# Mutations in a nanobody modelled against a BON domain-containing protein

The target, a BON domain-containing protein from Chitinophagaceae: MAKLDEKDAARLRAHEDQKIEQEINRKLSAVMAWDTSDIQITIHDGTVLLEGTVADTKAAEQTVLVVFTVRGVRKIENKIRIRRERMASTVSRSDSDFTSMSDEDQEKDKDE

The starting binder, a nanobody (VHH): QVQLQESGGGTVQPGGSLKLSCSAAPELADGITAMGWFRQAPGQEREFVAGIVWSSGSTYYADSVKGRFTISRDNAMNAVYLQMNSVKAEDTAVYYCAALVALPGSSTDLFRIYWGQGTQVTVSS

Co-folded model of the target and the binder:
């Protein structure tokens, strides 16, 4: 009972944040479905800041969900960026992309 | 200022079933990103039970409840449900609804977690 002061309260808050960080890191390191190696975590008073990059939007969403499952988290600030938005995307549509590869400009149209 | 309202708790016999419900207040509706259930048994820390991603409907479960509990959602009603089947004594706990909600403002990626008041589930013979 002796030293129940502001320093002791701050130490308890820091200890709780450390437990949250350890649990987030443990869960992310166990992830096999997406690359979590470039995710940085900062925690203050139950607010989790996520930074770094992932491969796609689904990976970012799943990372936020992992954090959501961790006891003690109050807020999440997701600043994760996507490294490649269309790495495997087909040209789902580029109206001008009908040539085998050139771009198109196709002023070749005038070569006629 | 009730943001999430739970219902459906009660007493159930081992092996029985119970369905929990949770609805989110209308002001949270546009930001709901995920909802889920946590539980806290006496003397234990609160633990994750099940969650559902709002946009995709993807579900996640703690190992201790897989195959016995099912989470589902109704997007139009902003509600989430937990169907508890084959309940065991170890499922006795206060069950809390939680919502991961994107907050409006200059930061589009800020989320807050809202909690319900809790509903007691007691498994007893």
């Amino acid at each position: 009972m002796a030293k129940l002061d502001e320093k002791d309260a701050a130490r308890l808050r820091a200890h709780e944040d450390q437990k949250i960080e350890q649990e987030i890191n443990r869960k992310l390191s166990a992830v096999m479905a997406w690359d979590t190696s470039d995710i940085q975590i900062t925690i203050h008073d139950g607010t989790v800041l996520l930074e770094g990059t992932v491969a796609d939007t689904k990976a970012a969403e799943q990372t936020v969900l992992v954090v959501f499952t961790v006891r003690g988290v109050r807020k999440i600030e997701n600043k994760i960026r996507i490294r490649r938005e269309r790495m495997a995307s087909t040209v789902s549509r580029s109206d001008s992309d009908f040539t085998s590869m050139s771009d198109e400009d196709q002023e070749k149209d005038k070569d006629e | 200022q009730v943001q999430l309202q739970e219902s459906g708790g009660g007493t159930v016999q081992p092996g029985g079933s119970l369905k929990l419900s949770c609805s989110a207040a209308p002001e949270l509706a546009d930001g709901i990103t995920a909802m889920g259930w946590f539980r806290q048994a006496p003397g234990q820390e609160r633990e994750f039970v099940a969650g559902i991603v709002w946009s995709s409907g993807s579900t996640y479960y703690a190992d201790s409840v897989k195959g016995r509990f099912t989470i589902s959602r109704d997007n139009a009603m902003n509600a989430v449900y937990l169907q508890m089947n084959s309940v065991k004594a170890e499922d006795t706990a206060v069950y809390y609804c939680a919502a991961l909600v994107a907050l409006p403002g200059s930061s589009t990626d800020l989320f807050r977690i809202y909690w319900g008041q809790g509903t007691q589930v007691t498994v007893s013979s």

The site has two parts. On a target helix, F68 meets binder A34, F38, A98, L100 and I113, while target L65 and T69 meet binder V53 and F48, respectively. Alongside, the binder's CDR3 loop forms backbone hydrogen bonds with target R74, I76 and N78, in and beside a strand. Binder E45, in the framework, adds a salt bridge to target R71.

All structures and binding changes here are computed predictions, not measurements. Numbering is sequential along each chain and follows no antibody scheme. Every mutation is in the binder, and each design is built on and compared with the parent sequence, the best design up to that point.

## T108R/F111M

The prediction for T108R/F111M: better binding. In CDR3, M111 keeps the phenylalanine's packing against target V64 and I76 and its backbone bond to I76. Position 108 has no stable contact before or after. The binder shifts, and its L100 now reaches target I76, perhaps because flexible methionine allows a closer fit, though neither mutation is tested alone. This design becomes the parent sequence.

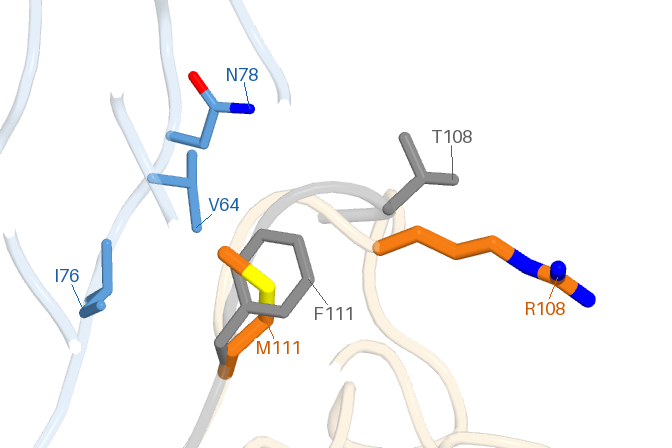
F111M and T108R with target V64, I76 and N78, with old side chains in gray, new ones in orange and target residues in blue. Only one of the repeated predictions is pictured each time, with dashes for its possible hydrogen bonds; a bond that most other predictions lack is treated as absent in the text.

## G36K/A98L

G36K/A98L, applied to the parent sequence, yields a much looser predicted binder. In the parent, binder G36 in CDR1 grazes target F68 and binder A98 in CDR3 rests against it. The variant cannot be placed reliably on the target. Both side chains grow, so they plausibly take up room that the aromatic ring needs. The parent sequence is retained.

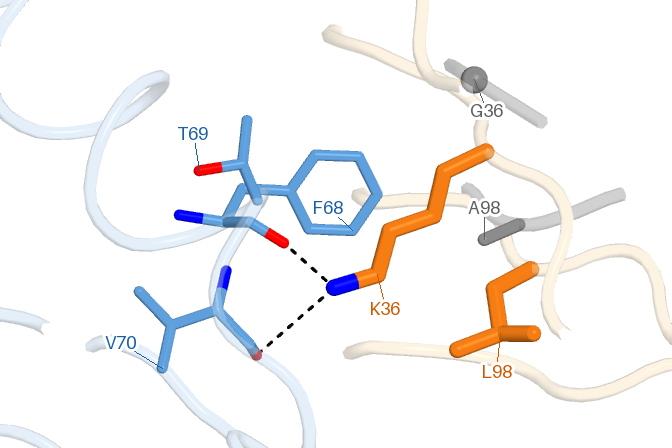
G36K and A98L with target F68, T69 and V70.

## S55A/L110R/I113S

Given S55A/L110R/I113S, the nanobody will likely bind far worse. Binder I113 lies against target F68, V73 and R74. Serine keeps the F68 contact and the backbone bond to R74, and hydrogen-bonds to the V73 backbone, but loses the packing on V73 and R74. Binder A55 gives up a marginal contact with target E61, binder R110 still meets target E77, and the pose moves. Lost nonpolar surface at 113 is a likely cost.

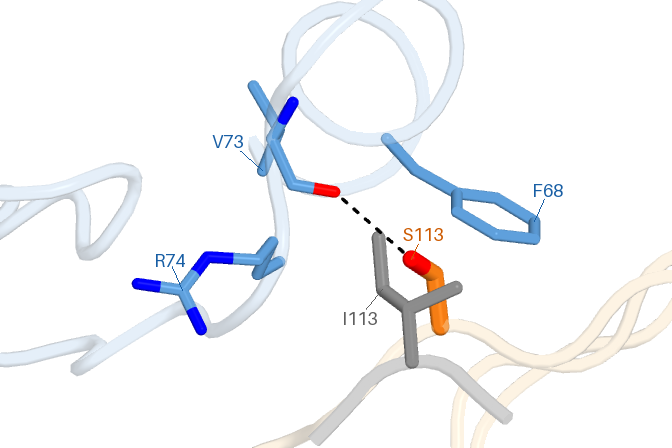
I113S with target F68, V73 and R74.

## S58K/L100F

The prediction for S58K/L100F: far weaker binding. In the parent sequence, binder S58 hydrogen-bonds to target K58, and binder L100 fits against target F68 and I76. No dependable binding mode emerges for the variant. Repulsion between the lysines or crowding by the rigid ring at 100 could be responsible.

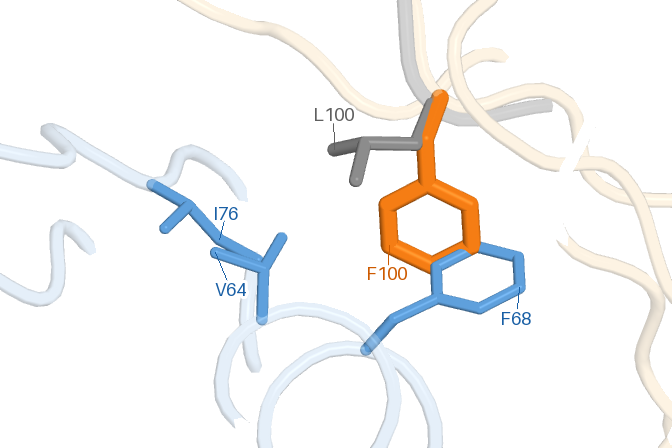
L100F, laid onto the parent's pose, with target V64, F68 and I76.

## G36F/S58Y/Y60I

Applying G36F/S58Y/Y60I yields a much looser binder in the model. All the new side chains reach target L65, with binder F36 also on target F68 and binder I60 on target T69. However, the hydrogen bond to target K58 disappears, the pose shifts, and binder M111 stops packing against target I76. Added bulk over the helix may displace CDR3 from its fit.

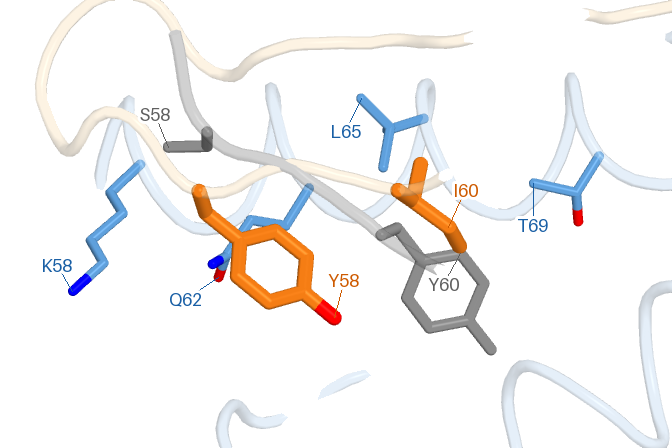
Y60I and S58Y with target K58, Q62, L65 and T69.

## A99S/L100F/D109F

If the binder is given A99S/L100F/D109F, it will likely bind far worse. The variant has no trustworthy placement. Phenylalanine cannot form the salt bridge that binder D109 makes with target K79, and binder S99 puts a hydroxyl near target F68. L100F again accompanies an unresolved pose, which casts suspicion on it without isolating it.

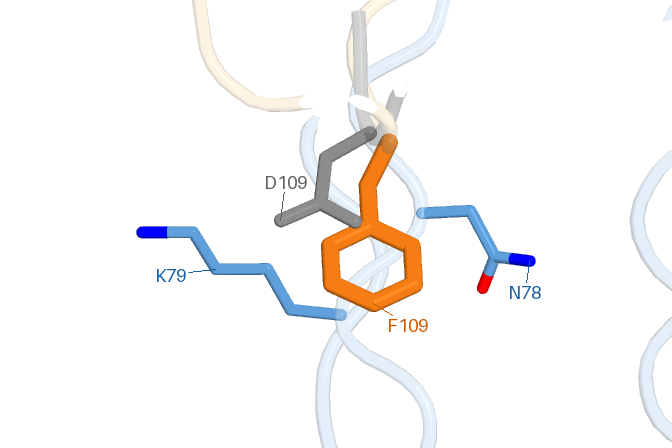
D109F with target N78 and K79.

## I32L/A34I/D109S

The prediction for I32L/A34I/D109S: better binding. In CDR1, A34 reaches only target F68, whereas isoleucine, in a shifted pose, spans target V64, L65 and F68. Binder S109 keeps the backbone bond to target N78 but gives up packing there and the salt bridge to target K79. Position 32 makes no lasting contact either way. Fuller coverage of the nonpolar helix face is the likeliest source of the gain. This design becomes the parent sequence.

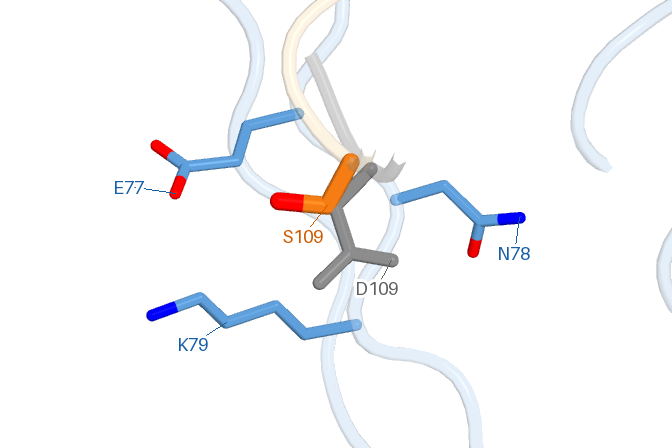
D109S with target E77, N78 and K79.

## G36P/Y60F/R112K

G36P/Y60F/R112K, applied to the new parent sequence, yields a much looser predicted binder. Binder P36 takes up contact with target L65 and F68, and binder I34 loses it, suggesting competition for the same surface. Binder residue 60 moves from target L65 and T69 to target K58, E61 and Q62. Binder K112, like the arginine, lies against target K75.

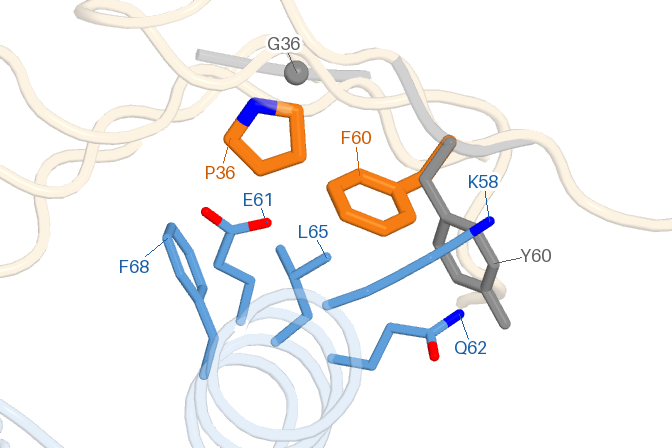
Y60F and G36P with target K58, E61, Q62, L65 and F68, with the old binder laid onto the new pose.

## G36V/V53N/M111L

With G36V/V53N/M111L, the nanobody will likely bind far worse. Binder V36 meets target F68 while binder I34 leaves it, and the salt bridge to target R71 breaks. Binder L111 holds the backbone bond to target I76 but no longer packs there. A new hydrogen bond from binder N53 to target E61 apparently does not compensate.

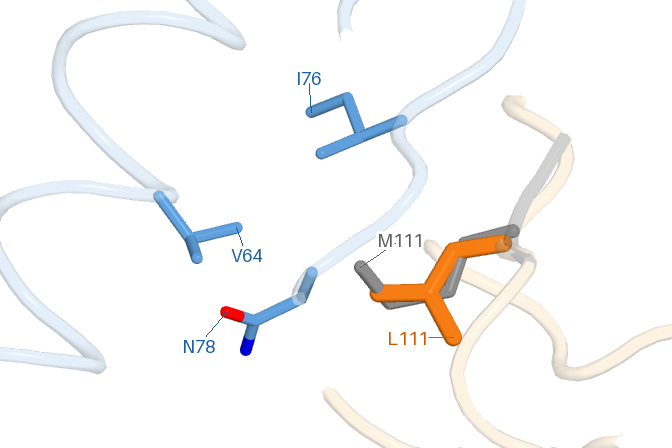
M111L with target V64, I76 and N78.

## I34W/M111V

The prediction for I34W/M111V: far weaker binding. Despite its size, binder W34 touches only target F68, leaving V64 and L65, and binder V111 retains just the backbone bond to target I76. The binder moves, losing its salt bridge to target R71 and the bond from its S56 to target E61. Tryptophan may be too bulky for its place, and valine too short.

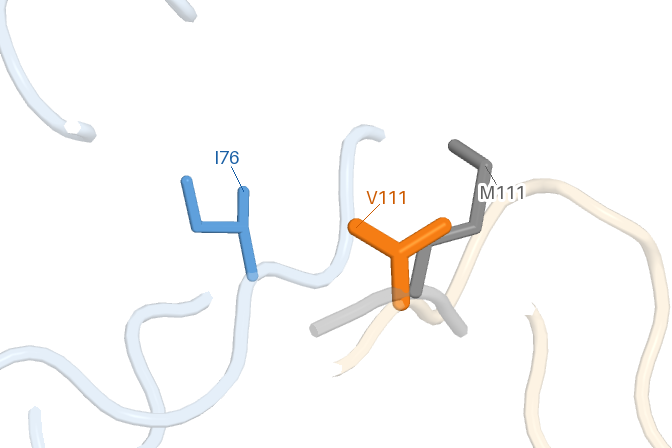
M111V with target I76, with the old binder laid onto the new pose.

## L100R/L110N

Introducing L100R/L110N yields a much looser modelled binder. In the parent sequence, binder L100 contacts target F68 and I76, and binder L110 lies along target K75 and E77. The variant's position on the target is uncertain. A charge between the nonpolar F68 and I76 side chains is probably costly to bury.

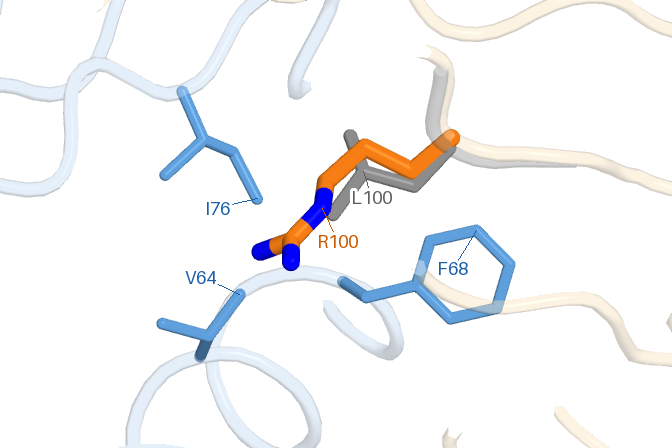
L100R, laid onto the parent's pose, with target V64, F68 and I76.

## G51L/Y60R

If the binder is given G51L/Y60R, it will likely bind about as well as before. In CDR2, L51 adds packing on target L65 and F68. Binder R60 stays on target L65 and exchanges contact with target T69 for a hydrogen bond to target Q62, while binder S56 loses its bond to target E61. Gains and losses may cancel, and the mutations are not carried forward.

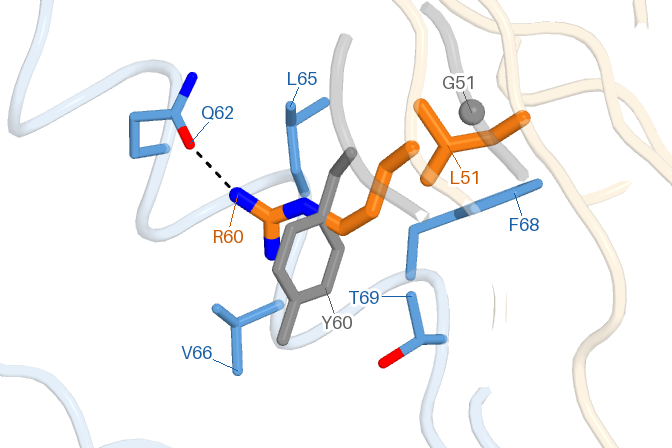
Y60R and G51L with target Q62, L65, V66, F68 and T69.

## G36P/S56N/Y60F

The prediction for G36P/S56N/Y60F: far weaker binding. Binder P36 again replaces I34 on target L65 and F68, and binder F60 again moves toward target K58, E61 and Q62. Binder N56 only brushes target E61, where serine forms a hydrogen bond. The repeated rearrangement implicates the shared G36P/Y60F pair.

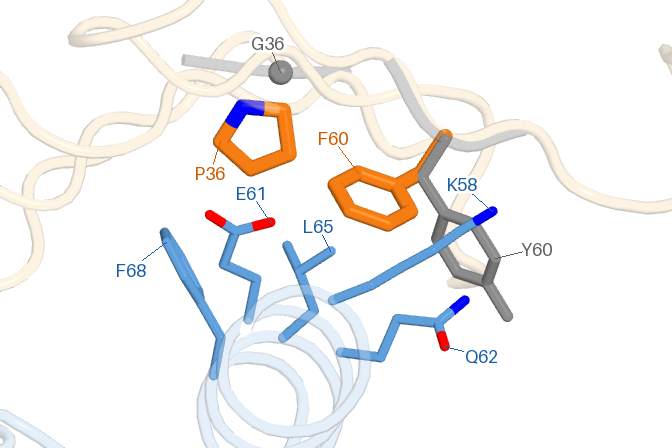
Y60F and G36P with target K58, E61, Q62, L65 and F68, with the old binder laid onto the new pose.

## L100V/S109G/L110F

L100V/S109G/L110F, applied to the parent sequence, is expected to yield a much looser binder. The shorter V100 keeps target F68 but loses I76, and binder F110 keeps target E77 but loses K75. Binder G109 preserves the backbone bond to target N78, although glycine may make the loop more mobile. CDR3 appears to hold the strand less closely.

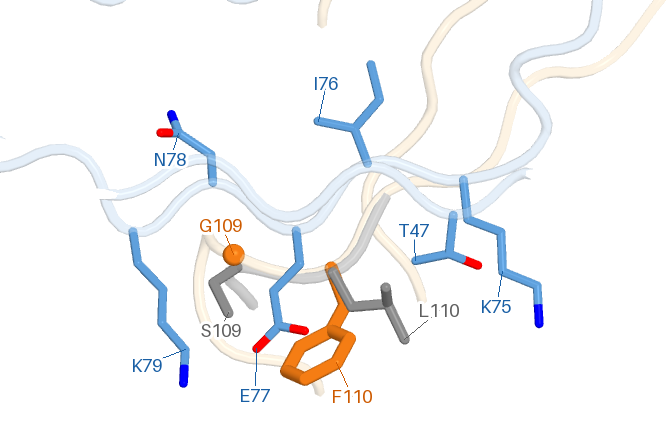
S109G and L110F with target T47, K75, I76, E77, N78 and K79.

## S56M/Y60H

Given S56M/Y60H, the nanobody will likely bind much as the parent sequence does. Binder M56 replaces a hydrogen bond to target E61 with packing. Binder H60 leaves target T69 but stays on target L65, which binder V53 now also reaches. These CDR2 positions seem fairly tolerant, and the parent sequence stands.

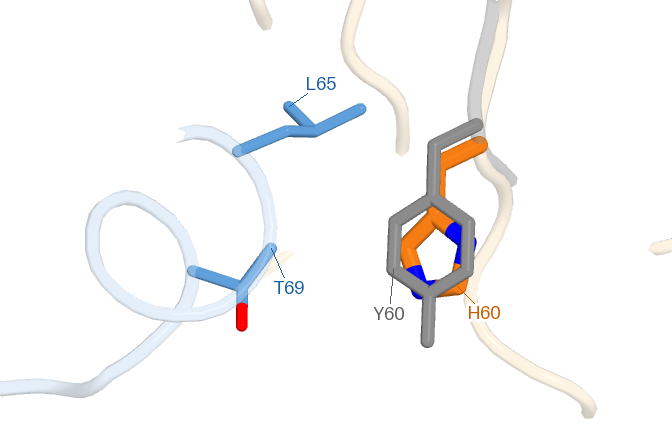
Y60H with target L65 and T69.

## L100M/L110N

The prediction for L100M/L110N: weaker binding. Binder M100 keeps target F68 and I76 and adds V64. Binder N110, however, only skims target I76 and E77, whereas leucine packs along K75 and E77. The cost could lie in that lost packing or in methionine's greater flexibility.

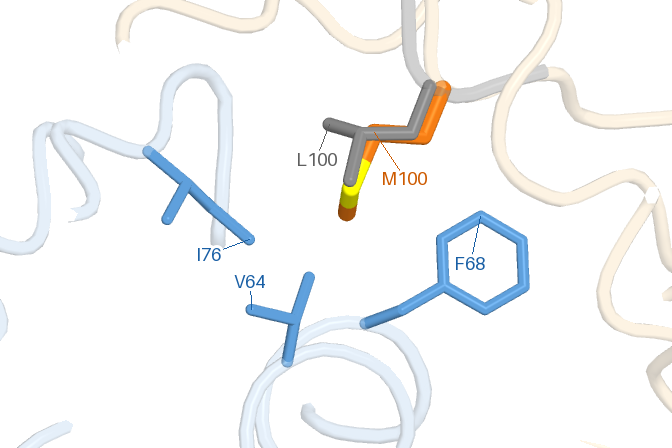
L100M with target V64, F68 and I76.

## I34V/S109R/M111R

Applying I34V/S109R/M111R yields a looser predicted binder. One carbon smaller than isoleucine, binder V34 loses target V64 and L65, and binder R111 keeps only the backbone bond to target I76. Binder R109 gains packing on target N78 and K79, which seems a poor exchange for those nonpolar contacts.

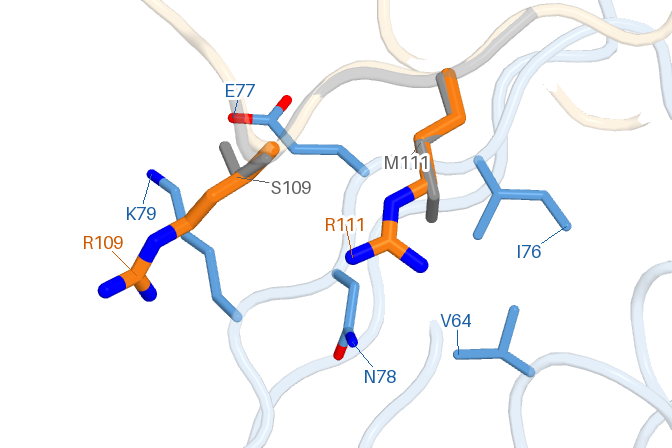
S109R and M111R with target V64, I76, E77, N78 and K79.

## I34W/V53Y/M111D

If the binder is given I34W/V53Y/M111D, it will likely bind far worse. Binder W34 loses target V64, and binder D111 and L100 both stop packing against target I76. Framework packing on target T69 and R71 also thins, although binder Y53 gains a hydrogen bond to the backbone of target E61. A carboxylate beside nonpolar I76 and an oversized residue 34 are both plausible causes.

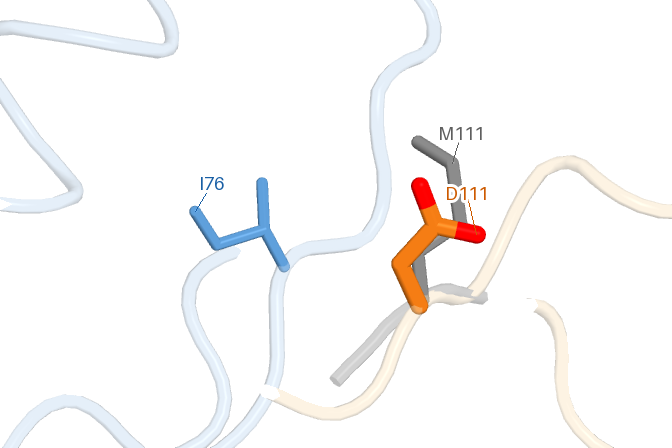
M111D with target I76, with the old binder laid onto the new pose.

## L100M/S109Y

The prediction for L100M/S109Y: weaker binding. Binder M100 again adds target V64, and binder Y109 adds packing on target N78 while keeping its backbone bond. These contacts do not explain the decline. Both designs containing L100M fall behind, consistent with a preference for leucine.

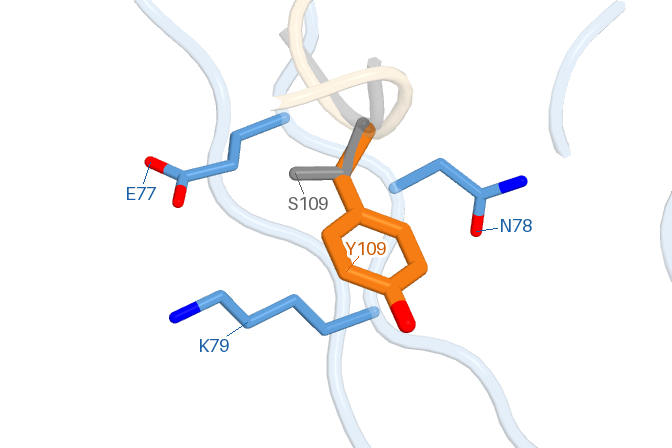
S109Y with target E77, N78 and K79.

## I32L/A34I/T108R/D109S/F111M

The best design combines T108R/F111M with I32L/A34I/D109S. It is predicted to bind better than the starting nanobody, and its interface is modelled with confidence.

Its sequence: QVQLQESGGGTVQPGGSLKLSCSAAPELADGLTIMGWFRQAPGQEREFVAGIVWSSGSTYYADSVKGRFTISRDNAMNAVYLQMNSVKAEDTAVYYCAALVALPGSSRSLMRIYWGQGTQVTVSS

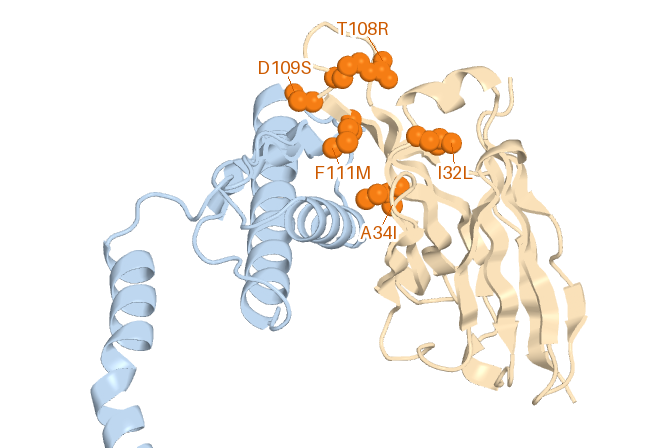
The whole final complex, with the target in pale blue, the binder in pale orange and side chains that differ from the start as orange spheres.

## What the predictions favor

The predictions favor closely fitted nonpolar side chains around target V64, L65, F68 and I76, although every preference is inferred from mutations made in combination. On the binder, isoleucine at 34 spans the helix face, leucine at 100 bridges target F68 and I76, and isoleucine at 113 covers target F68, V73 and R74. Methionine at 111 retains packing on target I76 that leucine, valine, arginine and aspartate lack.

The favored pose pairs the backbone of binder residues 109, 111 and 113 with target N78, I76 and R74. Serine suffices at 109, without a salt bridge, and leucine is favored at 110. Framework F38 and F48 rest on the helix, and binder E45 pairs with target R71. Binder positions 51, 56 and 60 accept some substitutions without predicted gain.

The predictions argue against replacing glycine at binder position 36, and against tryptophan at 34, phenylalanine or arginine at 100, charge at 111 and serine at 113. New contacts appear to be of little use when they displace the existing fit around target F68 and I76.